# Shaping a minibinder against a YbjN domain-containing protein

The starting design is an 87-residue minibinder with helices in its first half and strands in its second. The model cannot place it on the target with any confidence. That target is a YbjN domain-containing protein from Enterobacterales.

Target sequence: MDIINKKTTLDDIKKFLSENGYECDEVVENRLIFTIKGVKSSAAMMPSGNILFMITLQLKDGLNEYEVLKKVNEINFQIISGNLSVKDGVAMFCYTLIRPYGMGAKSFKEFVDYHTFTMSYIVEELGLSEITK

Starting binder: SRPRRLTPRTRRILERALERFGDEHPELRRVLERILRADDVDPEELSNFVIEVQDNDDEGVDSFSSGGNVIVIKLGGVIVIIIIQNQ

A model of the two together, with the target as the first chain:
């Protein structure tokens, strides 16, 4: 059974993630905030049909910009999905489903779980915690 | 899902950003005015924007930066991240 189709809403996604162990907030401002194992993420349904997922952290104050960018590049080289970027004191990890019509429930759950784990890995093992608050 | 309006808090923060930066920075003014107008009269247009507000414990100077589809605004104890997504 497809979990994502042209009629799917953020409320449908909220229900699915809640049934699969995520703690979900109410959908507000076209965003769904969901949390598992301390990782707080958001999802937005774009008019294109894309689903943007985002995890944000704040950078520590006083860091050297070049060294931050170098660290981010090194992290991105070591992962195979998702994009970490920094801008004006914010670190942002994004992962997106491109018009994922026909995606099944297992694949969707694994996609979200994988990127949640990837963010934990980036923070704990690849050293993002050295530059974030 | 149904078109969603901005919360009063988010709307106020964006209005403050427009007041603080809009006269000096036409590109930011245009984006903020587009968002606020959408909130007033075209909630479906709001879906073109992802807006995240975080509390900011940094006592630094107000600022903003913009690159491509991403704008980051530091203002009065908050950080606002705006992502613009085309159709």
């Amino acid at each position: 059974m497809d979990i994502i189709n042209k009629k799917t809403t953020l409320d449908d996604i909220k229900k699915f993630l809640s049934e699969n162990g995520y703690e979900c907030d109410e959908v507000v401002e076209n965003r769904l905030i969901f949390t598992i194992k301390g990782v707080k993420s958001s999802a937005a349904m774009m008019p294109s049909g894309n689903i943007l997922f985002m995890i944000t952290l704040q950078l520590k104050d006083g860091l050297n910009e070049y060294e931050v960018l170098k660290k981010v590049n090194e992290i991105n080289f070591q992962i195979i999905s998702g994009n970490l970027s920094v801008k004006d004191g914010v670190a942002m990890f994004c992962y997106t489903l491109i018009r994922p019509y026909g995606m099944g429930a297992k694949s969707f759950k694994e996609f979200v779980d994988y990127h949640t784990f990837t963010m934990s890995y980036i923070v704990e093992e690849l050293g993002l915690s050295e530059i974030t608050k | 899902s149904r078109p969603r309006r901005l919360t009063p808090r988010t709307r106020r923060i964006l209005e403050r950003a427009l007041e603080r930066f809009g006269d000096e920075h036409p590109e930011l003014r245009r984006v903020l005015e587009r968002i606020l107008r959408a909130d007033d009269v075209d909630p479906e247009e709001l879906s073109n924007f992802v807006i995240e507000v975080q509390d900011n414990d940094d006592e630094g100077v107000d600022s903003f930066s913009s690159g491509g589809n991403v704008i980051v605004i530091k203002l009065g104890g908050v950080i606002v991240i705006i992502i613009i997504q085309n159709q």

All structures and effects here come from comparing computed models, and none is measured. Each variant is built on the best design so far, called the baseline. Mutations always belong to the binder, and target residues are labelled as such.

## Helix 3 and strand 1

The first variant carries S47W in helix 3 and D55T in strand 1, and is predicted to underperform the baseline in binding. It has no reliable placement either, so contacts cannot explain the difference.

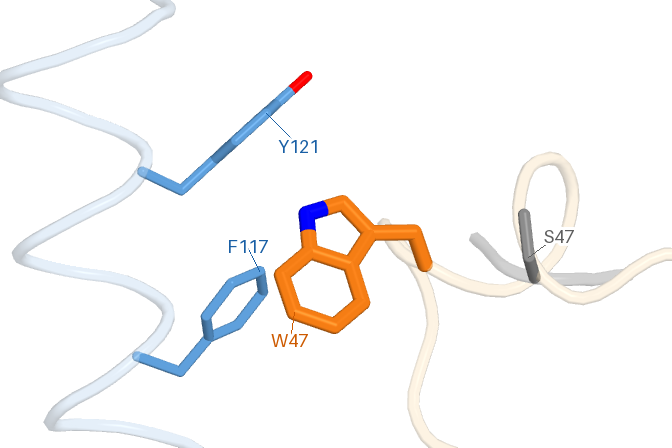
S47W near target F117 and Y121, with the old binder laid onto the new pose; in close-ups the old side chain is gray, the new one orange and target residues blue. Each close-up shows one of several predicted models, with close polar atoms joined by dashes; only those that persist from model to model count as bonds in the text.

Relative to the baseline, R4N with V50Y greatly strengthens the predicted association. The binder now settles into a defined position. Y50, in strand 1, lies against target R31, S42, L52 and M54, while loop residue N4 only grazes target E29 and N30. Tyrosine plausibly contributes more, since its broad ring suits a patch mixing nonpolar and polar groups. Both mutations enter the baseline.

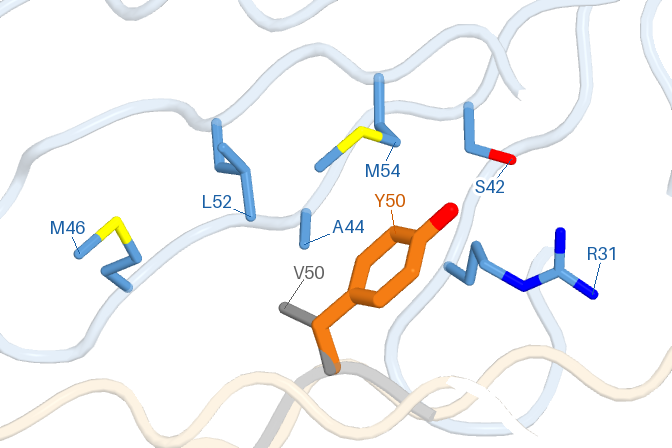
V50Y with target R31, S42, A44, M46, L52 and M54.

According to the model, Y50V, E52I and Q87D together sharply decrease binding. Valine reaches target A44, M46 and M54 but gives up R31, S42 and L52. Isoleucine still rests on target R31 but cannot replace the hydrogen bond from E52 to target T56. Binder Q54 also loses its bond to target Q58. Position 87 has no lasting contact either way, so the strand 1 changes are the likelier cause.

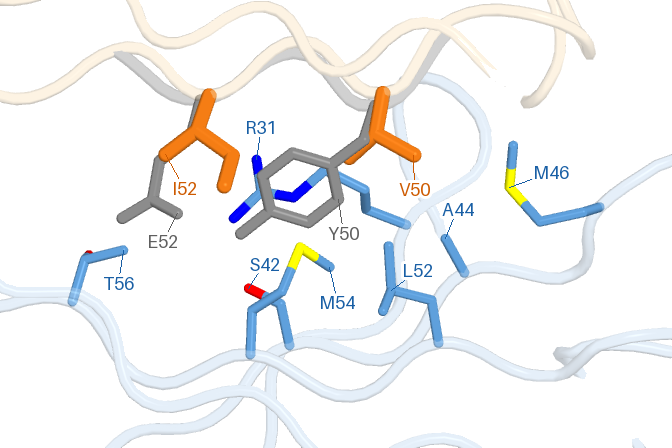
Y50V and E52I with target R31, S42, A44, M46, L52, M54 and T56.

## The C-terminal loop and nearby strands

If I51L, K74R and Q85F are tested together, they should come out ahead of the baseline. Q85, in the terminal loop, met only target M46, whereas phenylalanine covers M46, P47 and L52, a nonpolar patch suited to an aromatic ring. In strand 3, lysine only brushed target D88 and G89, while arginine leans on D88 and hydrogen-bonds to its backbone. Position 51 keeps its backbone bond to target R31, and binder P3 gains backbone pairing with target E29 and N30. The credit cannot be divided, and all three mutations are kept.

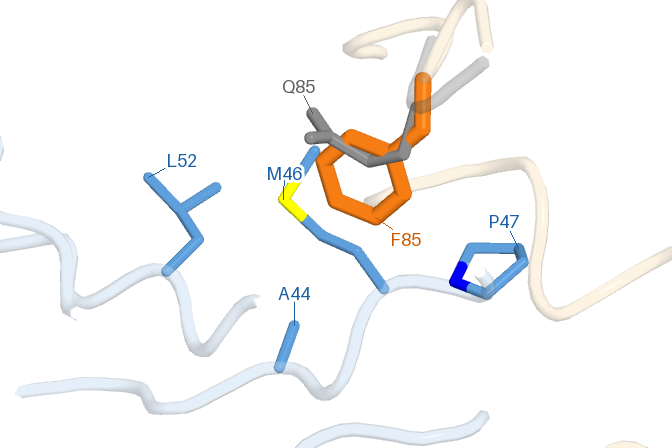
Q85F with target A44, M46, P47 and L52.

The next variant carries Q54S, V78G and F85R, and is expected to fall far short of the baseline in binding. Its placement becomes uncertain. Serine may be too short for the hydrogen bonds Q54 made to target T56 and Q58, and arginine brings charge to the nonpolar patch under F85. V78 had no persistent target contact, but glycine could loosen strand 4.

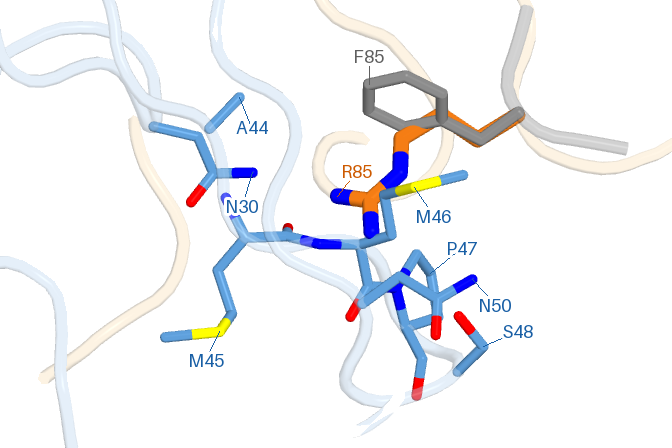
F85R with target N30, A44, M45, M46, P47, S48 and N50, the variant laid onto the baseline pose.

Compared with the baseline, L51F plus I83V weakens the predicted association. Position 51 holds target R31 through its backbone, and the larger ring adds no contact. In strand 4, I83 skimmed target L52 and M54, and valine reaches only M54. Binder Y50 even gains a hydrogen bond to target S42, so the contacts explain the decline poorly.

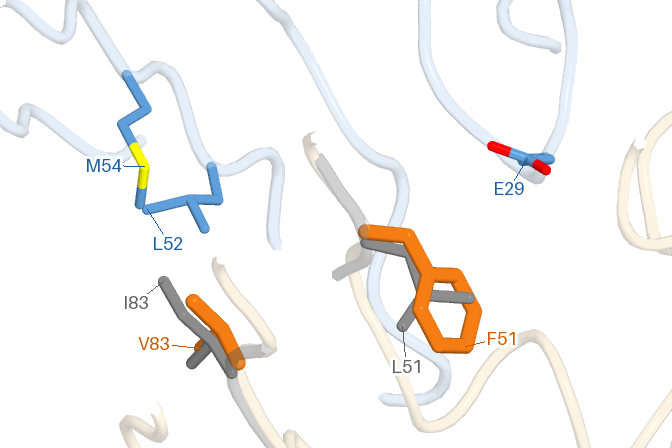
L51F and I83V with target E29, L52 and M54.

## The end of strand 1 and its surroundings

In the model, Q54H with N56S leaves binding about the same. Histidine rests on target T56 in place of glutamine's hydrogen bonds to T56 and Q58. In the following loop, serine stays lightly against target Q58 but leaves K133. Binder I81 gains packing on target M92, while binder P3 loses its backbone pairing. The exchanges appear to cancel, and the baseline stays.

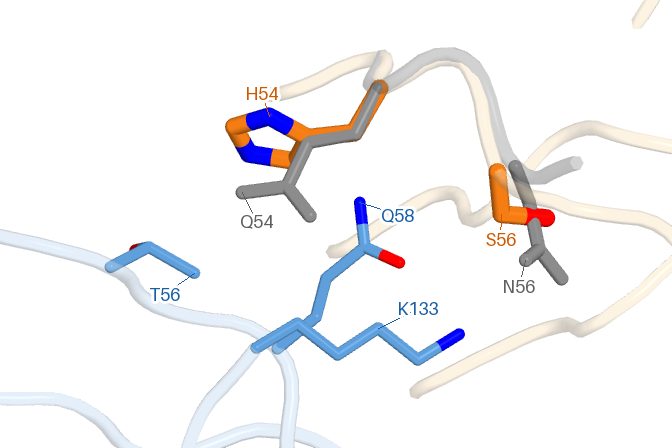
Q54H and N56S with target T56, Q58 and K133.

Put to the test, N56D, S66F and R74I should land far behind the baseline. No dependable pose remains. Isoleucine cannot supply the side-chain hydrogen bond that R74 gave the backbone of target D88. Phenylalanine may also crowd target K87, which S66 in strand 2 only skirted. N56 was a marginal contact, and the effect of its new charge is unclear.

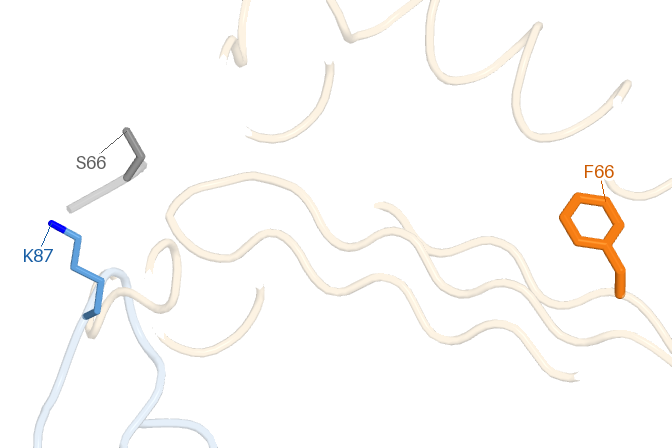
S66F beside target K87, the variant laid onto the baseline pose.

## The middle of strand 1 and adjacent segments

A binder carrying R2E, S47D and Y50I is predicted to bind far less well than the baseline. The model can no longer settle on a position. R2 had no regular partner, and S47 only brushed target N30, M45 and P47. Y50 spanned target R31, S42, A44, L52 and M54, so, as with valine, a smaller branched side chain probably covers too little.

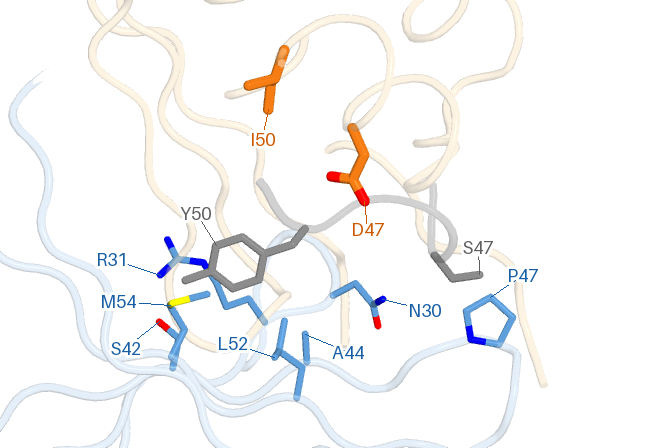
Y50I and S47D with target N30, R31, S42, A44, P47, L52 and M54, the variant laid onto the baseline pose.

Against the baseline, S47D, L51I and E52I greatly weaken the modelled association. D47 stays peripheral, and I51 retains the backbone bond to target R31. E52 had packed on target R31 and T56 and hydrogen-bonded to T56, but isoleucine only grazes R31 and M54. Binder P3 also loses its backbone pairing. Both variants containing E52I fare badly, suggesting that this site prefers a polar, acidic side chain.

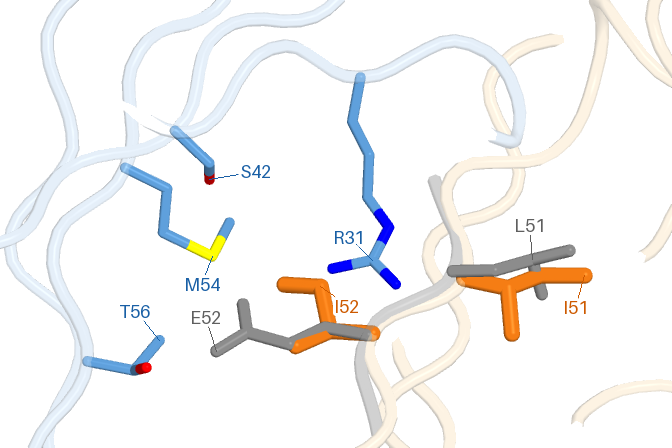
E52I and L51I with target R31, S42, M54 and T56.

## Strand 2 and the neighboring strands

According to the model, Q54H, N56S and F64V increase binding. Histidine again trades hydrogen bonds for packing on target T56, and S56 again skims target Q58. That pair was neutral on this same baseline, so the gain traces to F64V, at least in their company.

Yet V64 makes no lasting target contact, where phenylalanine brushed target D88. The gains lie nearby: binder S63 hydrogen-bonds to target D88, binder S65 meets target K87, and binder V72 meets target V90. Removing the ring may let strand 2 sit closer. All three mutations are carried forward.

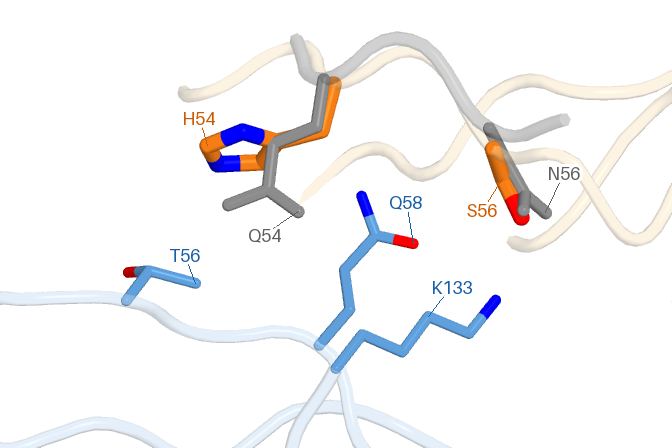
Q54H and N56S with target T56, Q58 and K133.

If E52R, S65T and V70L are tested, they should trail the baseline by a wide margin. The placement turns unreliable. E52 lay against target R31 and bonded to target T56, so arginine would set positive charge beside positive charge. Threonine may disturb the fit of S65, which packed on target K87 and D88 and hydrogen-bonded to D88. V70, in strand 3, had only slight contact with target M92.

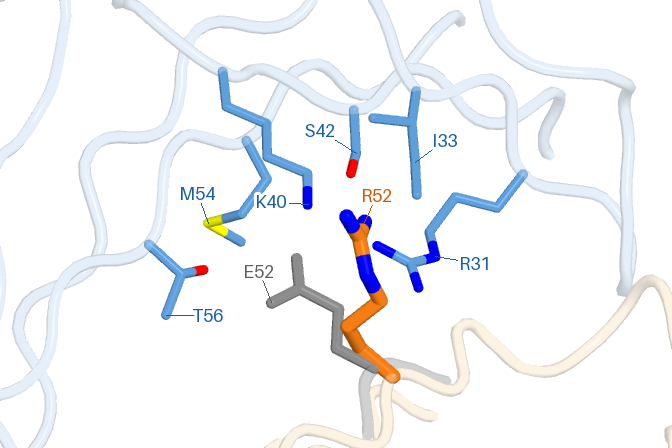
E52R with target R31, I33, K40, S42, M54 and T56, the variant laid onto the baseline pose.

## The edges of the interface

This variant carries T7I, V53G and S56T, and is predicted to bind much more weakly than the baseline. It finds no trustworthy position. T7, in the N-terminal loop, held target E29 through packing and through backbone and side-chain hydrogen bonds, and isoleucine lacks its hydroxyl. Binder V53 and S56 only grazed target R31 and Q58, respectively, though glycine may destabilize strand 1.

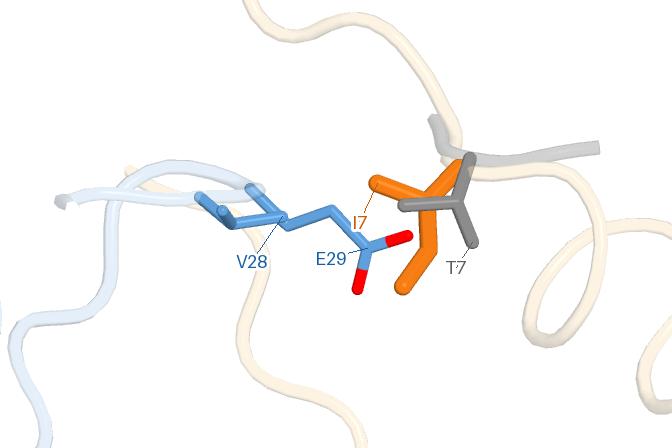
T7I with target V28 and E29, the variant laid onto the baseline pose.

Relative to the baseline, H54W, S66D and F85M weaken the predicted association. Tryptophan extends beyond target T56 to L57, Q58 and V90, but binder D55 loses its backbone bond to Q58 and binder S63 its bond to target D88. Methionine keeps target M46 and adds A44, while abandoning P47 and L52. D66, like serine, only brushes target K87. The extra bulk at position 54 may displace useful contacts.

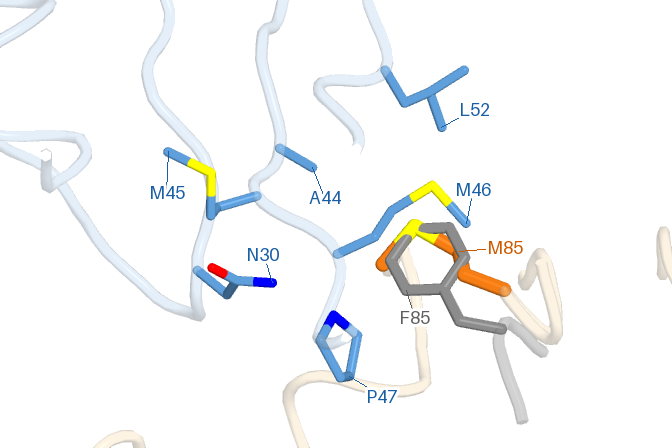
F85M with target N30, A44, M45, M46, P47 and L52.

The model has L6V with R74Y decreasing binding sharply. Valine in the N-terminal loop touches target E29 more fully than leucine did. Tyrosine keeps a hydrogen bond to the backbone of target D88, but loses arginine's packing and positive charge there. The contacts of binder S63 with target D88, binder S65 with target K87 and binder V72 with target V90 also disappear. With R74I, this suggests that the acidic loop favors arginine.

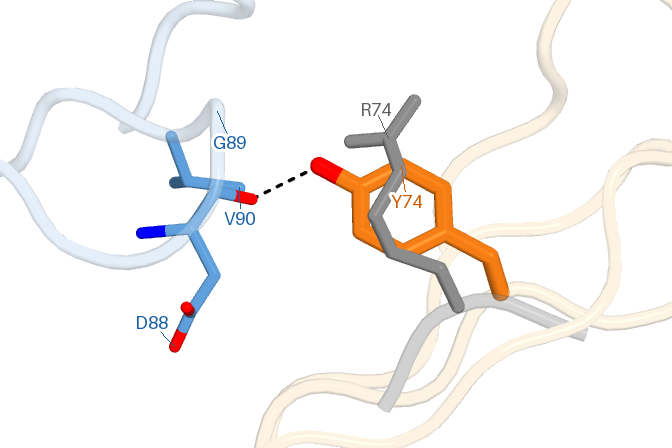
R74Y with target D88, G89 and V90.

If tested, T10N, L51E and D57Y should finish well behind the baseline, by a large margin. The pose is again unresolved. T10, in helix 1, packed on and hydrogen-bonded to target E29, a geometry asparagine may not reproduce. Binder L51 and D57 only skimmed target R31 and K133, respectively, but a charge at position 51 could upset the binder's own packing.

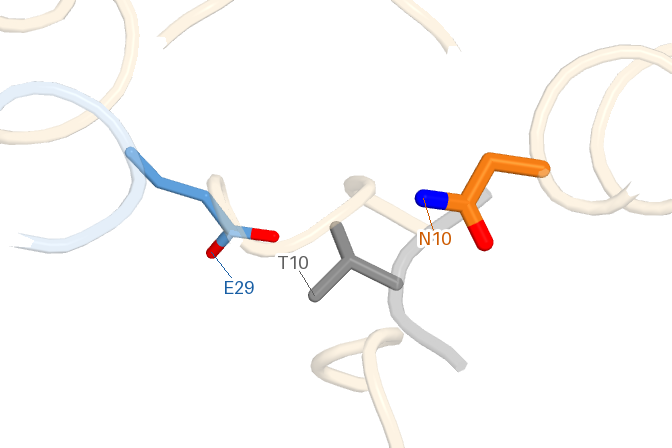
T10N beside target E29, the variant laid onto the baseline pose.

A variant carrying L6Y, N48G and D55N is expected to underperform the baseline in binding. Tyrosine meets target E29 more fully than leucine, position 48 still grazes target P47, and N55 keeps the backbone bond to target Q58. These contacts do not account for the decline, though glycine may weaken helix 3.

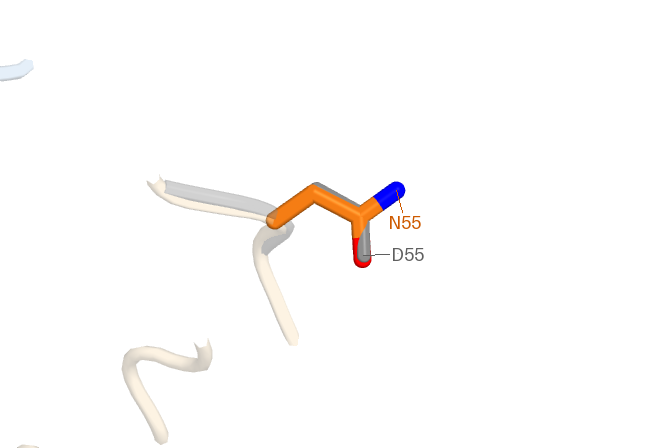
D55N, with no target residue close enough to be drawn.

## What the target wants

The best design carries R4N, V50Y, I51L, Q54H, N56S, F64V, K74R and Q85F. It has a confident modelled interface and is predicted to bind far better than the start.

Final binder: SRPNRLTPRTRRILERALERFGDEHPELRRVLERILRADDVDPEELSNFYLEVHDSDDEGVDSVSSGGNVIVIRLGGVIVIIIIFNQ

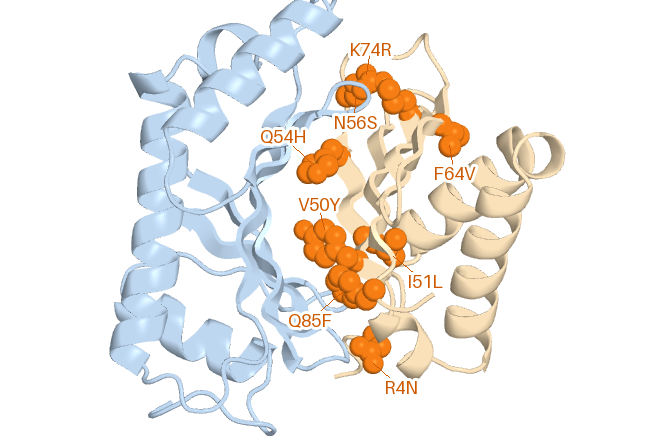
The final complex, with the target pale blue, the binder pale orange and side chains that differ from the start as orange spheres.

Most mutations were tried in groups, so these preferences are inferences. The predictions favor aromatic cover on the target's largely nonpolar face: binder Y50 over target R31, S42, A44 and L52, and binder F85 over target M46, P47 and L52. Binder V72, I79 and I81 add aliphatic packing around target V90 and M92.

Around that face, the predictions favor matched polar groups. These are threonines at binder positions 7 and 10 for target E29, glutamate at 52 for target R31 and T56, and serines at 63 and 65 with arginine at 74 for target D88. Position 54 accepts glutamine or histidine against target T56, binder D55 offers its backbone to target Q58, and position 64 does better as valine than phenylalanine.

The predictions argue against branched aliphatic residues at 50, nonpolar or positive ones at 52, replacing R74 or F85, and introducing glycine into strands or helices. Binder D58 still sits near the like charge of target D61, a possible repulsion that no variant tests.